The target was the bacterial phosphoribosylformylglycinamidine synthase subunit PurS: MARVVVDVMPKPEILDPQGQAVAKALPRLGFEGVTSVRQGKRFELEVDDAVDDATLAKIAETFLANPVIEDWVVRRVEP

The starting binder was a nanobody, numbered here sequentially along its chain: QVQLQESGGGLVQAGGSLRLSCAASGTFFSVGYVGWYRQAPGKERELVAGIKGDGSTNYADSVKGRFTISRDNAKNTVYLQMNSLKPEDTAVYYCAVLAGSSPDYRDTISYWGQGTQVTVSS

In silico complex, binder last:
Amino acid sequence: MARVVVDVMPKPEILDPQGQAVAKALPRLGFEGVTSVRQGKRFELEVDDAVDDATLAKIAETFLANPVIEDWVVRRVEP
Amino acid sequence: QVQLQESGGGLVQAGGSLRLSCAASGTFFSVGYVGWYRQAPGKERELVAGIKGDGSTNYADSVKGRFTISRDNAKNTVYLQMNSLKPEDTAVYYCAVLAGSSPDYRDTISYWGQGTQVTVSS
Repeated sequence: MARVVVDVMPKPEILDPQGQAVAKALPRLGFEGVTSVRQGKRFELEVDDAVDDATLAKIAETFLANPVIEDWVVRRVEP
Repeated sequence: QVQLQESGGGLVQAGGSLRLSCAASGTFFSVGYVGWYRQAPGKERELVAGIKGDGSTNYADSVKGRFTISRDNAKNTVYLQMNSLKPEDTAVYYCAVLAGSSPDYRDTISYWGQGTQVTVSS
């Protein structure tokens, strides 16, 4: 078994309302100096050793991300 | 497993042209990012041009209008047409396939070719 991470973030040009709401709330809570916030998803996968990198990339692009509005990256986690 | 082999490098006069080829053997990422990167002596490896699974392309500002990336899926090959070459284009050029939607190769599953030298003389 191997451990894989897929990080999914909204593309820079795409509105992220949840990140905007956090950034707007921070000054009212007494936190200054945060000018932007972007929120994403992290998927942690445990995969059979026979699953190749091309399959992992396809899973990320077709099921874990919406590639029109999100960027994705697949990486292996070192133990 | 993906293996990549670059070809087409060499010595060329300033203002000249070269066409680099990157042939993949084994599985080729049709959904990830395929790119050309270069590294000059004493400098960090930088993106030159890339092509995504949806066919969209991106270029470094320093090469826009001079370089063109293209893909031939039937031959499992990616090309970099380099026109109006300048001495500052001198570098080892690498083809890479990344498991991601952007040219950021750090902390990303990636496969790289051995590199091909491009030398542009004045």

The site on the target comprised a helical face running from Asp53 to Glu61, a strand from Asp71 to Arg76, and nearby loop residues including Lys11 and Pro12. The binder's CDR3 lay along the strand, forming backbone hydrogen bonds from Ala99 and Ile109 to target Val74 and from Ser101 to target Trp72. All structures and effects on binding were computed, and none was tested experimentally. Every substitution was made in the binder, with the starting design as the first running best.

The Phe29Ala/Val31Arg/Ser101Arg/Asp107Gln mutant was set against the running best, and its predicted binding was inferior. No reliable pose was obtained. Val31 had packed against target Ala57 and Glu61, and Ser101 had hydrogen-bonded to target Asp71 and Trp72, whereas Phe29 and Asp107 had made little or no contact. The arginines could in principle have paired with the acidic residues, but may have been too large.

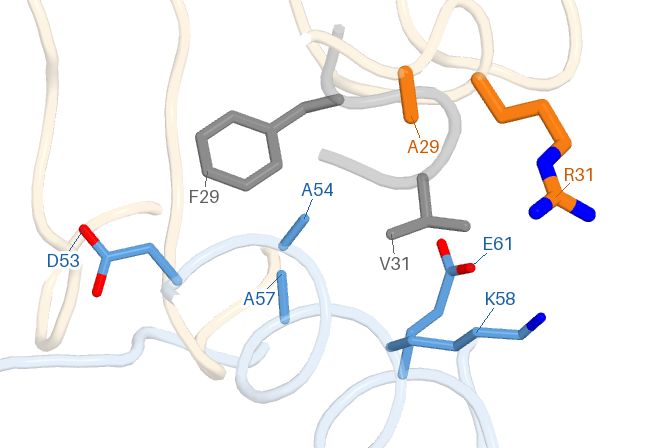
Val31Arg and Phe29Ala are overlaid on the earlier pose near target Ala57 and Glu61, with old side chains in gray, new ones in orange and target residues in blue. In every panel, a dashed line is a polar contact in that particular model; a bond that most other predictions lack is treated as absent in the text.

The predicted affinity of the Val31Ala/Ser101Ala/Thr108Lys mutant decreased, and its placement was uncertain. The alanines shortened the side chain facing the target helix and removed the hydroxyl beside target Asp71, while a long, charged lysine replaced a threonine that had rested on target Val73. Any of the three could have been responsible.

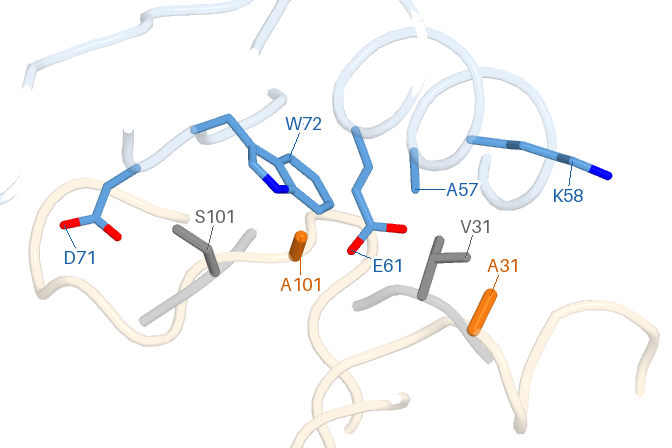
Val31Ala and Ser101Ala are overlaid on the earlier pose near target Ala57, Glu61, Asp71 and Trp72.

Modeled binding worsened with Phe29Ser/Ser101Asn/Ile109Val, again without a dependable pose. Ile109 had packed against target Asp53, Val74, Arg75 and Arg76, and valine offered one carbon fewer for that surface. Asparagine kept position 101 polar, but may not have matched serine's hydrogen-bond geometry.

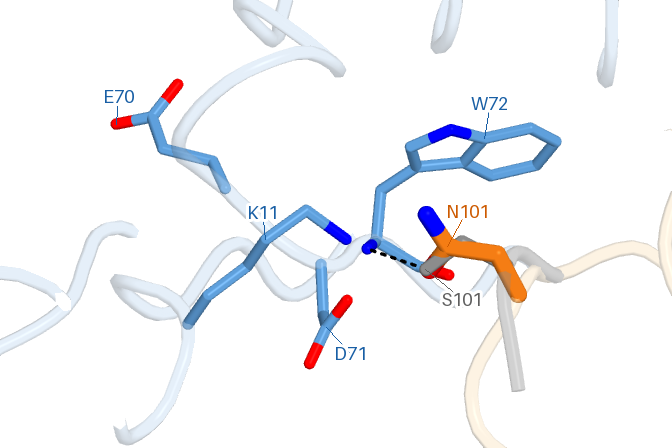
Ser101Asn is shown with target Lys11, Glu70, Asp71 and Trp72.

Compared with the running best, the Phe29His/Ser101Tyr/Ile109Leu/Tyr111Leu mutant was predicted to be inferior, and it could not be placed with confidence. Binder Tyr111 had both packed against and hydrogen-bonded to target Asp53, and leucine had no polar group to offer. Two strand contacts changed as well, through a ring at position 101 and different branching at 109.

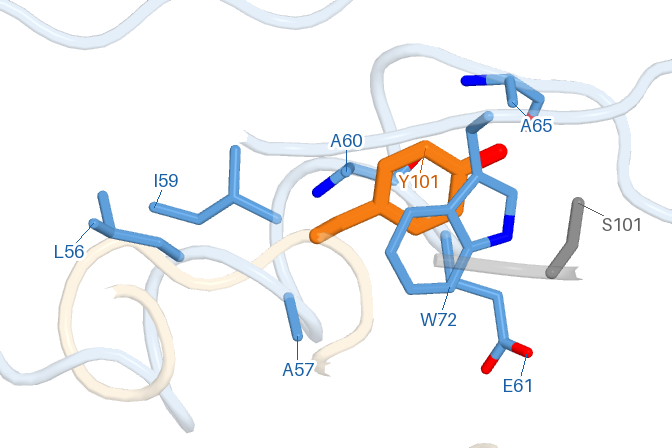
Ser101Tyr is overlaid on the earlier pose, with target residues including Ala57, Glu61 and Trp72.

For Gly32Arg/Ala99Leu/Ser101Pro, computed affinity decreased and no convincing pose emerged. Gly32 had only grazed target Trp72, but Ala99 and Ser101 had both bonded to the strand's backbone. Proline lacks an amide hydrogen and restricts the chain, so it may have disturbed that pairing, as may the added bulk at positions 32 and 99.

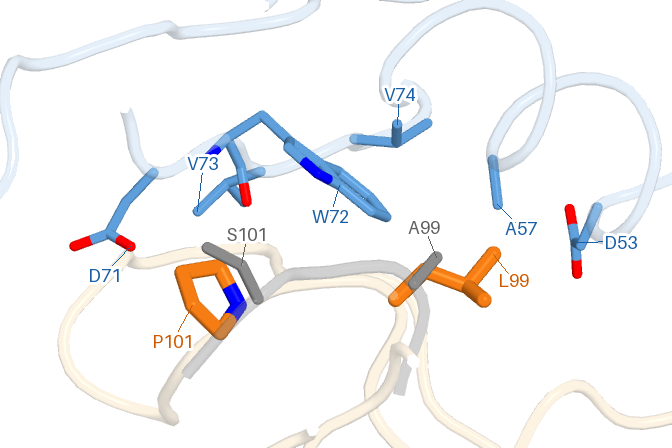
Ala99Leu and Ser101Pro are shown with target Asp53, Ala57 and Asp71 to Val74.

Predicted binding improved with Ala99Val/Gly100Ser/Asp104Arg/Asp107Asn, which became the running best. The pose shifted. Val99 kept the backbone bond and packing with target Val74 and also reached target Asp53 and Ala57. Where glycine had made only slight contact, Ser100 hydrogen-bonded to the backbone of target Trp72 and packed against Val73. Arg104 formed a salt bridge with target Asp71 and lay against Pro12, whereas the aspartate had held no steady contact. Asn107 only brushed target Arg75.

Among unchanged binder residues, Tyr105 settled against target Asp71 and Val73, and Thr108 exchanged its packing on Val73 for a hydrogen bond to the Val74 backbone. Fuller packing and better charge pairing were plausible reasons for the gain, although no single substitution could be credited.

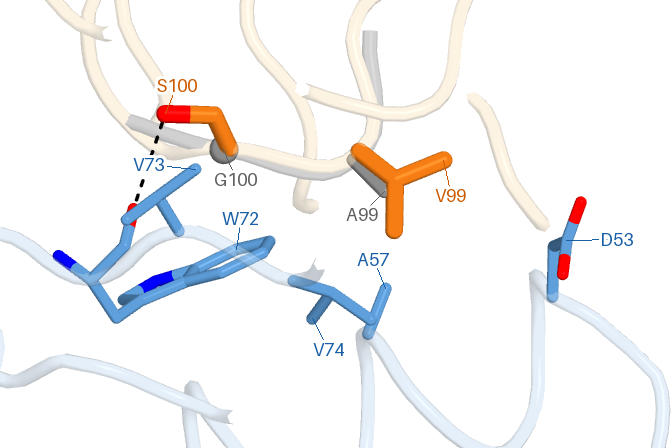
Ala99Val and Gly100Ser are shown with target Asp53, Ala57 and Trp72 to Val74.

Against this new running best, the Ser30Trp/Ser100Leu/Asn107Gln mutant was predicted to be far inferior, with no reliable pose. Ser30 and Asn107 had been at the margins, near target Lys58 and Arg75 respectively. Leucine removed the hydroxyl of Ser100 and may have crowded the strand at target Trp72, though the large tryptophan could also have interfered.

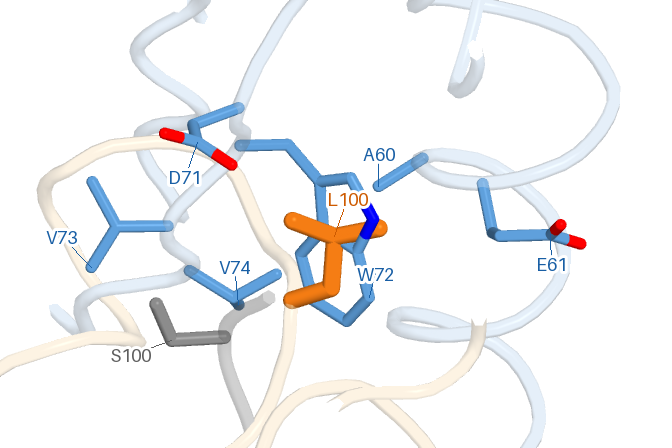
Ser100Leu is overlaid on the earlier pose near target Asp71 to Val74.

The Tyr111Leu mutant's predicted affinity decreased sharply, and its pose was unresolved. This single substitution removed the ring and hydroxyl that had engaged target Asp53, suggesting that a purely aliphatic side chain was a poor neighbor for that carboxylate.

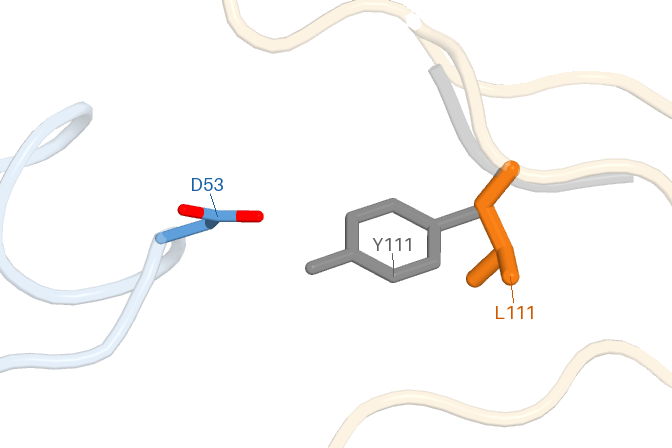
Tyr111Leu is overlaid on the earlier pose beside target Asp53.

Computed binding worsened greatly with Ser101Phe alone, and the binder could not be confidently positioned. Phenylalanine could not replace the serine's hydrogen bond to target Asp71, and its ring probably did not fit where the two backbones met at target Trp72. This agreed with the earlier losses involving position 101.

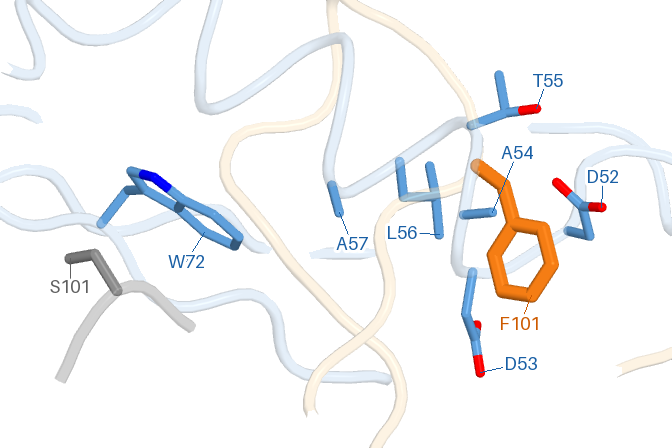
Ser101Phe is overlaid on the earlier pose, with target Asp52 to Ala57 and Trp72.

The Phe28Ile/Ser100Leu/Arg106Ser mutant was far inferior to the running best in predicted binding and lacked a credible pose. Binder Phe28 had covered target Asp53, Ala54 and Ala57, a patch that the smaller isoleucine may have filled less well. Arg106 had scarcely reached target Arg75. Leucine at position 100 accompanied a large loss for a second time, but was not tested alone.

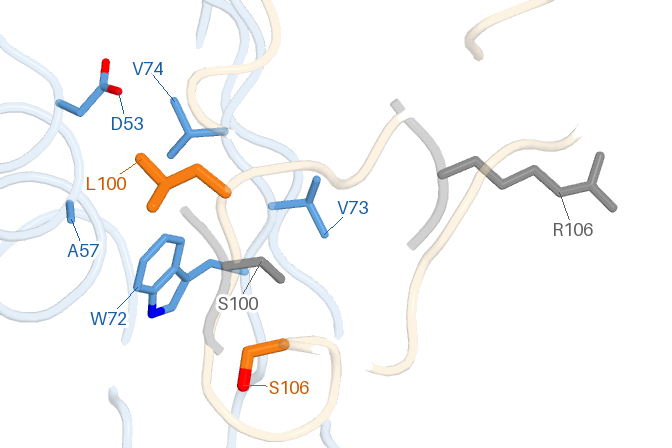
Ser100Leu and Arg106Ser are shown with target Asp53, Ala57 and Trp72 to Val74.

With Val99Met/Ser100Glu/Tyr111His, modeled affinity decreased steeply and no pose could be trusted. Methionine was longer than the valine seated between the target's helix and strand, and histidine was shorter than the tyrosine that had reached target Asp53. Glutamate at position 100 also brought a negative charge to a strand already bearing target Asp71.

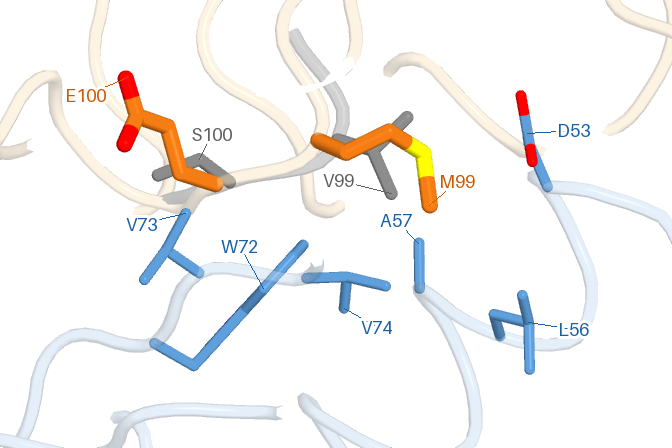
Val99Met and Ser100Glu are shown with target Asp53, Leu56, Ala57 and Trp72 to Val74.

Predicted binding worsened markedly with Ile109Asp, leaving the placement uncertain. The isoleucine had packed against target Asp53, Val74 and Arg76. Although the arginine offered a possible partner, the loss of nonpolar surface and the approach of a carboxylate to Asp53 probably outweighed any attraction.

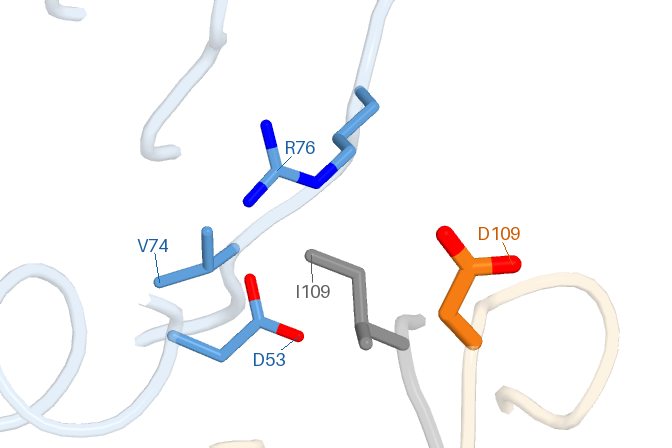
Ile109Asp is overlaid on the earlier pose near target Asp53, Val74 and Arg76.

The Thr108Ala mutant was set against the running best and, being predicted superior, replaced it. The threonine's hydrogen bond to the backbone of target Val74 was lost, and alanine only lightly touched target Val73 and Val74. The contacts did not explain the gain, but the bond was evidently dispensable in the model.

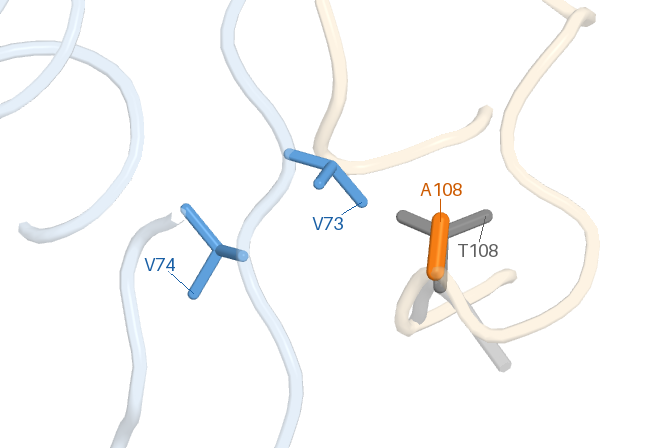
Thr108Ala is shown with target Val73 and Val74.

The computed affinity of the Val99Ala/Ser101Arg/Tyr105Phe/Ala108Met mutant decreased greatly, with no dependable pose. Reversion to Ala99 removed the branches that had reached the target helix, and Phe105 lacked the hydroxyl of the tyrosine lying on target Asp71 and Val73. Positions 101 and 108 both gained long side chains next to the strand, so the cause could not be isolated.

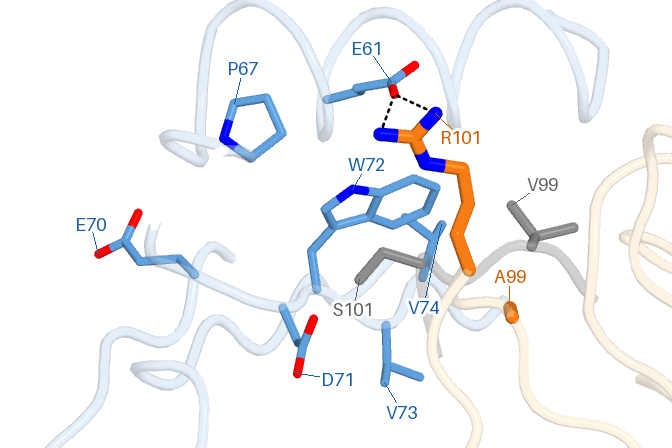
Val99Ala and Ser101Arg are shown with target residues including Glu61 and Asp71 to Val74.

Modeled binding worsened substantially with Tyr111Arg. Despite its complementary charge, the arginine made only glancing contact with target Asp53, and the tyrosine's hydrogen bond and packing were gone. Binder Ile109 lost its backbone bond and packing with target Val74, and binder Asp54 lost a salt bridge with target Lys11. New packing of Tyr105 on target Trp72 and Ala108 on target Arg75 apparently did not compensate.

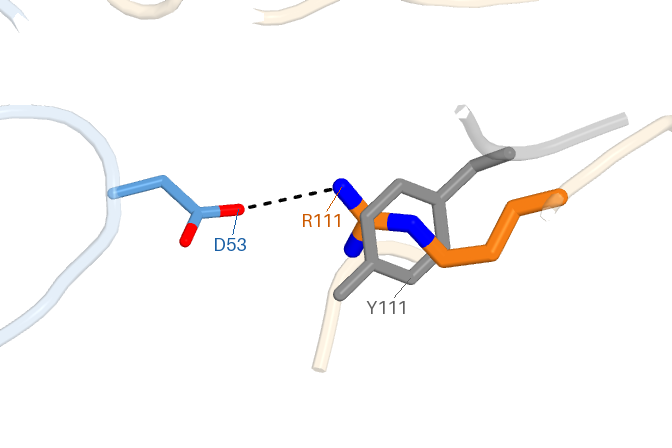
Tyr111Arg is shown beside target Asp53, with the previous binder overlaid on the new pose.

Relative to the running best, Ser100Lys/Tyr105Leu/Ala108Pro/Ile109Thr was predicted to be far inferior, and its pose was indeterminate. All four positions had faced the target strand. The substitutions removed the hydroxyl near target Trp72 and the ring over Val73, stiffened the loop, and made position 109 smaller and more polar beside target Val74.

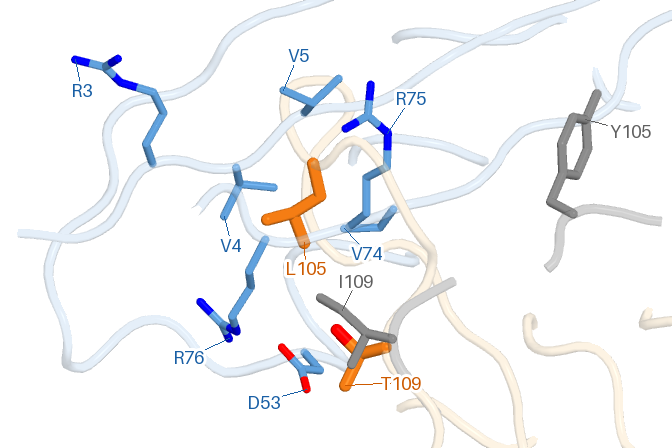
Ile109Thr and Tyr105Leu are overlaid on the earlier pose, with target residues including Asp53 and Val74 to Arg76.

The predicted affinity of the Val34Thr/Gly53Ser/Tyr111Arg mutant increased, and it was carried forward. In CDR2, binder Ser53 hydrogen-bonded to target Glu61, where glycine had made no steady contact, while position 34 still made none. Arg111 now formed a salt bridge with target Asp53, although it also lay near the like-charged target Arg76. Binder Lys52 came similarly close to target Lys11. Three binder contacts were lost: Asp54 with target Lys11, Ser102 with target Asp71, and Arg104 with the backbone of target Pro10.

Because Tyr111Arg alone had been strongly unfavorable, the reversal depended on one or both accompanying substitutions. The new bond to the helix may have steadied a pose in which the arginine could reach its partner.

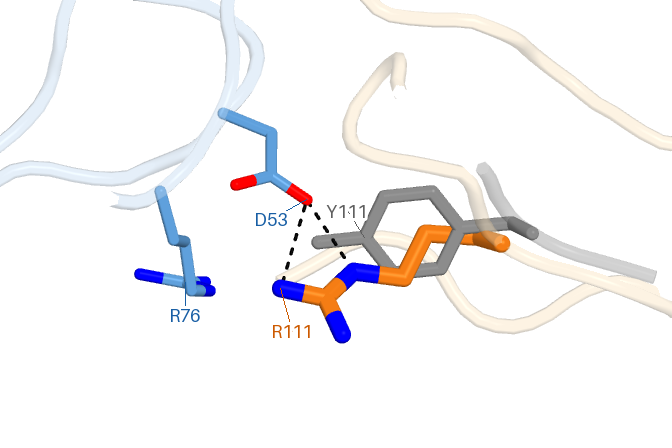
Tyr111Arg is shown with target Asp53 and Arg76.

This mutant was the best design overall, carrying Val34Thr, Gly53Ser, Ala99Val, Gly100Ser, Asp104Arg, Asp107Asn, Thr108Ala and Tyr111Arg. Its predicted binding was far better than that of the starting design, and its interface was modeled with moderate confidence.

The final sequence was: QVQLQESGGGLVQAGGSLRLSCAASGTFFSVGYTGWYRQAPGKERELVAGIKSDGSTNYADSVKGRFTISRDNAKNTVYLQMNSLKPEDTAVYYCAVLVSSSPRYRNAISRWGQGTQVTVSS

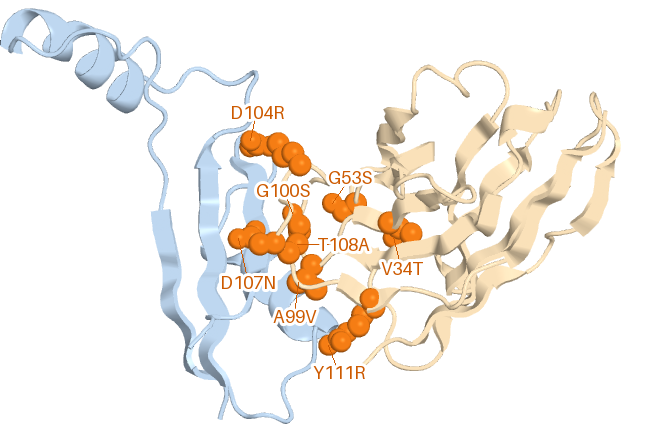
The final complex is shown with the target in pale blue, the binder in pale orange and the side chains that differ from the start as orange spheres.

Overall, the predictions favored a CDR3 that paired with the target's Asp71 to Arg76 strand through the backbones of binder residues 99, 101 and 109. The preferred side chains were a compact valine at 99, serines at 100 and 101, a nonpolar isoleucine at 109 and a small alanine at 108, with Arg104 and Tyr105 engaging target Asp71. On the helix, binder Phe29 and Val31 provided packing around target Ala57, and binder Ser53 offered a hydroxyl to target Glu61. Target Asp53 favored a hydrogen-bonding partner at binder position 111, either tyrosine or, only alongside Val34Thr and Gly53Ser, arginine. The clearest features to avoid were a bulky ring at 101, an acid at 109 and leucine at 111, while long side chains at 99, 100 and 108 were disfavored on the weaker evidence of combined substitutions.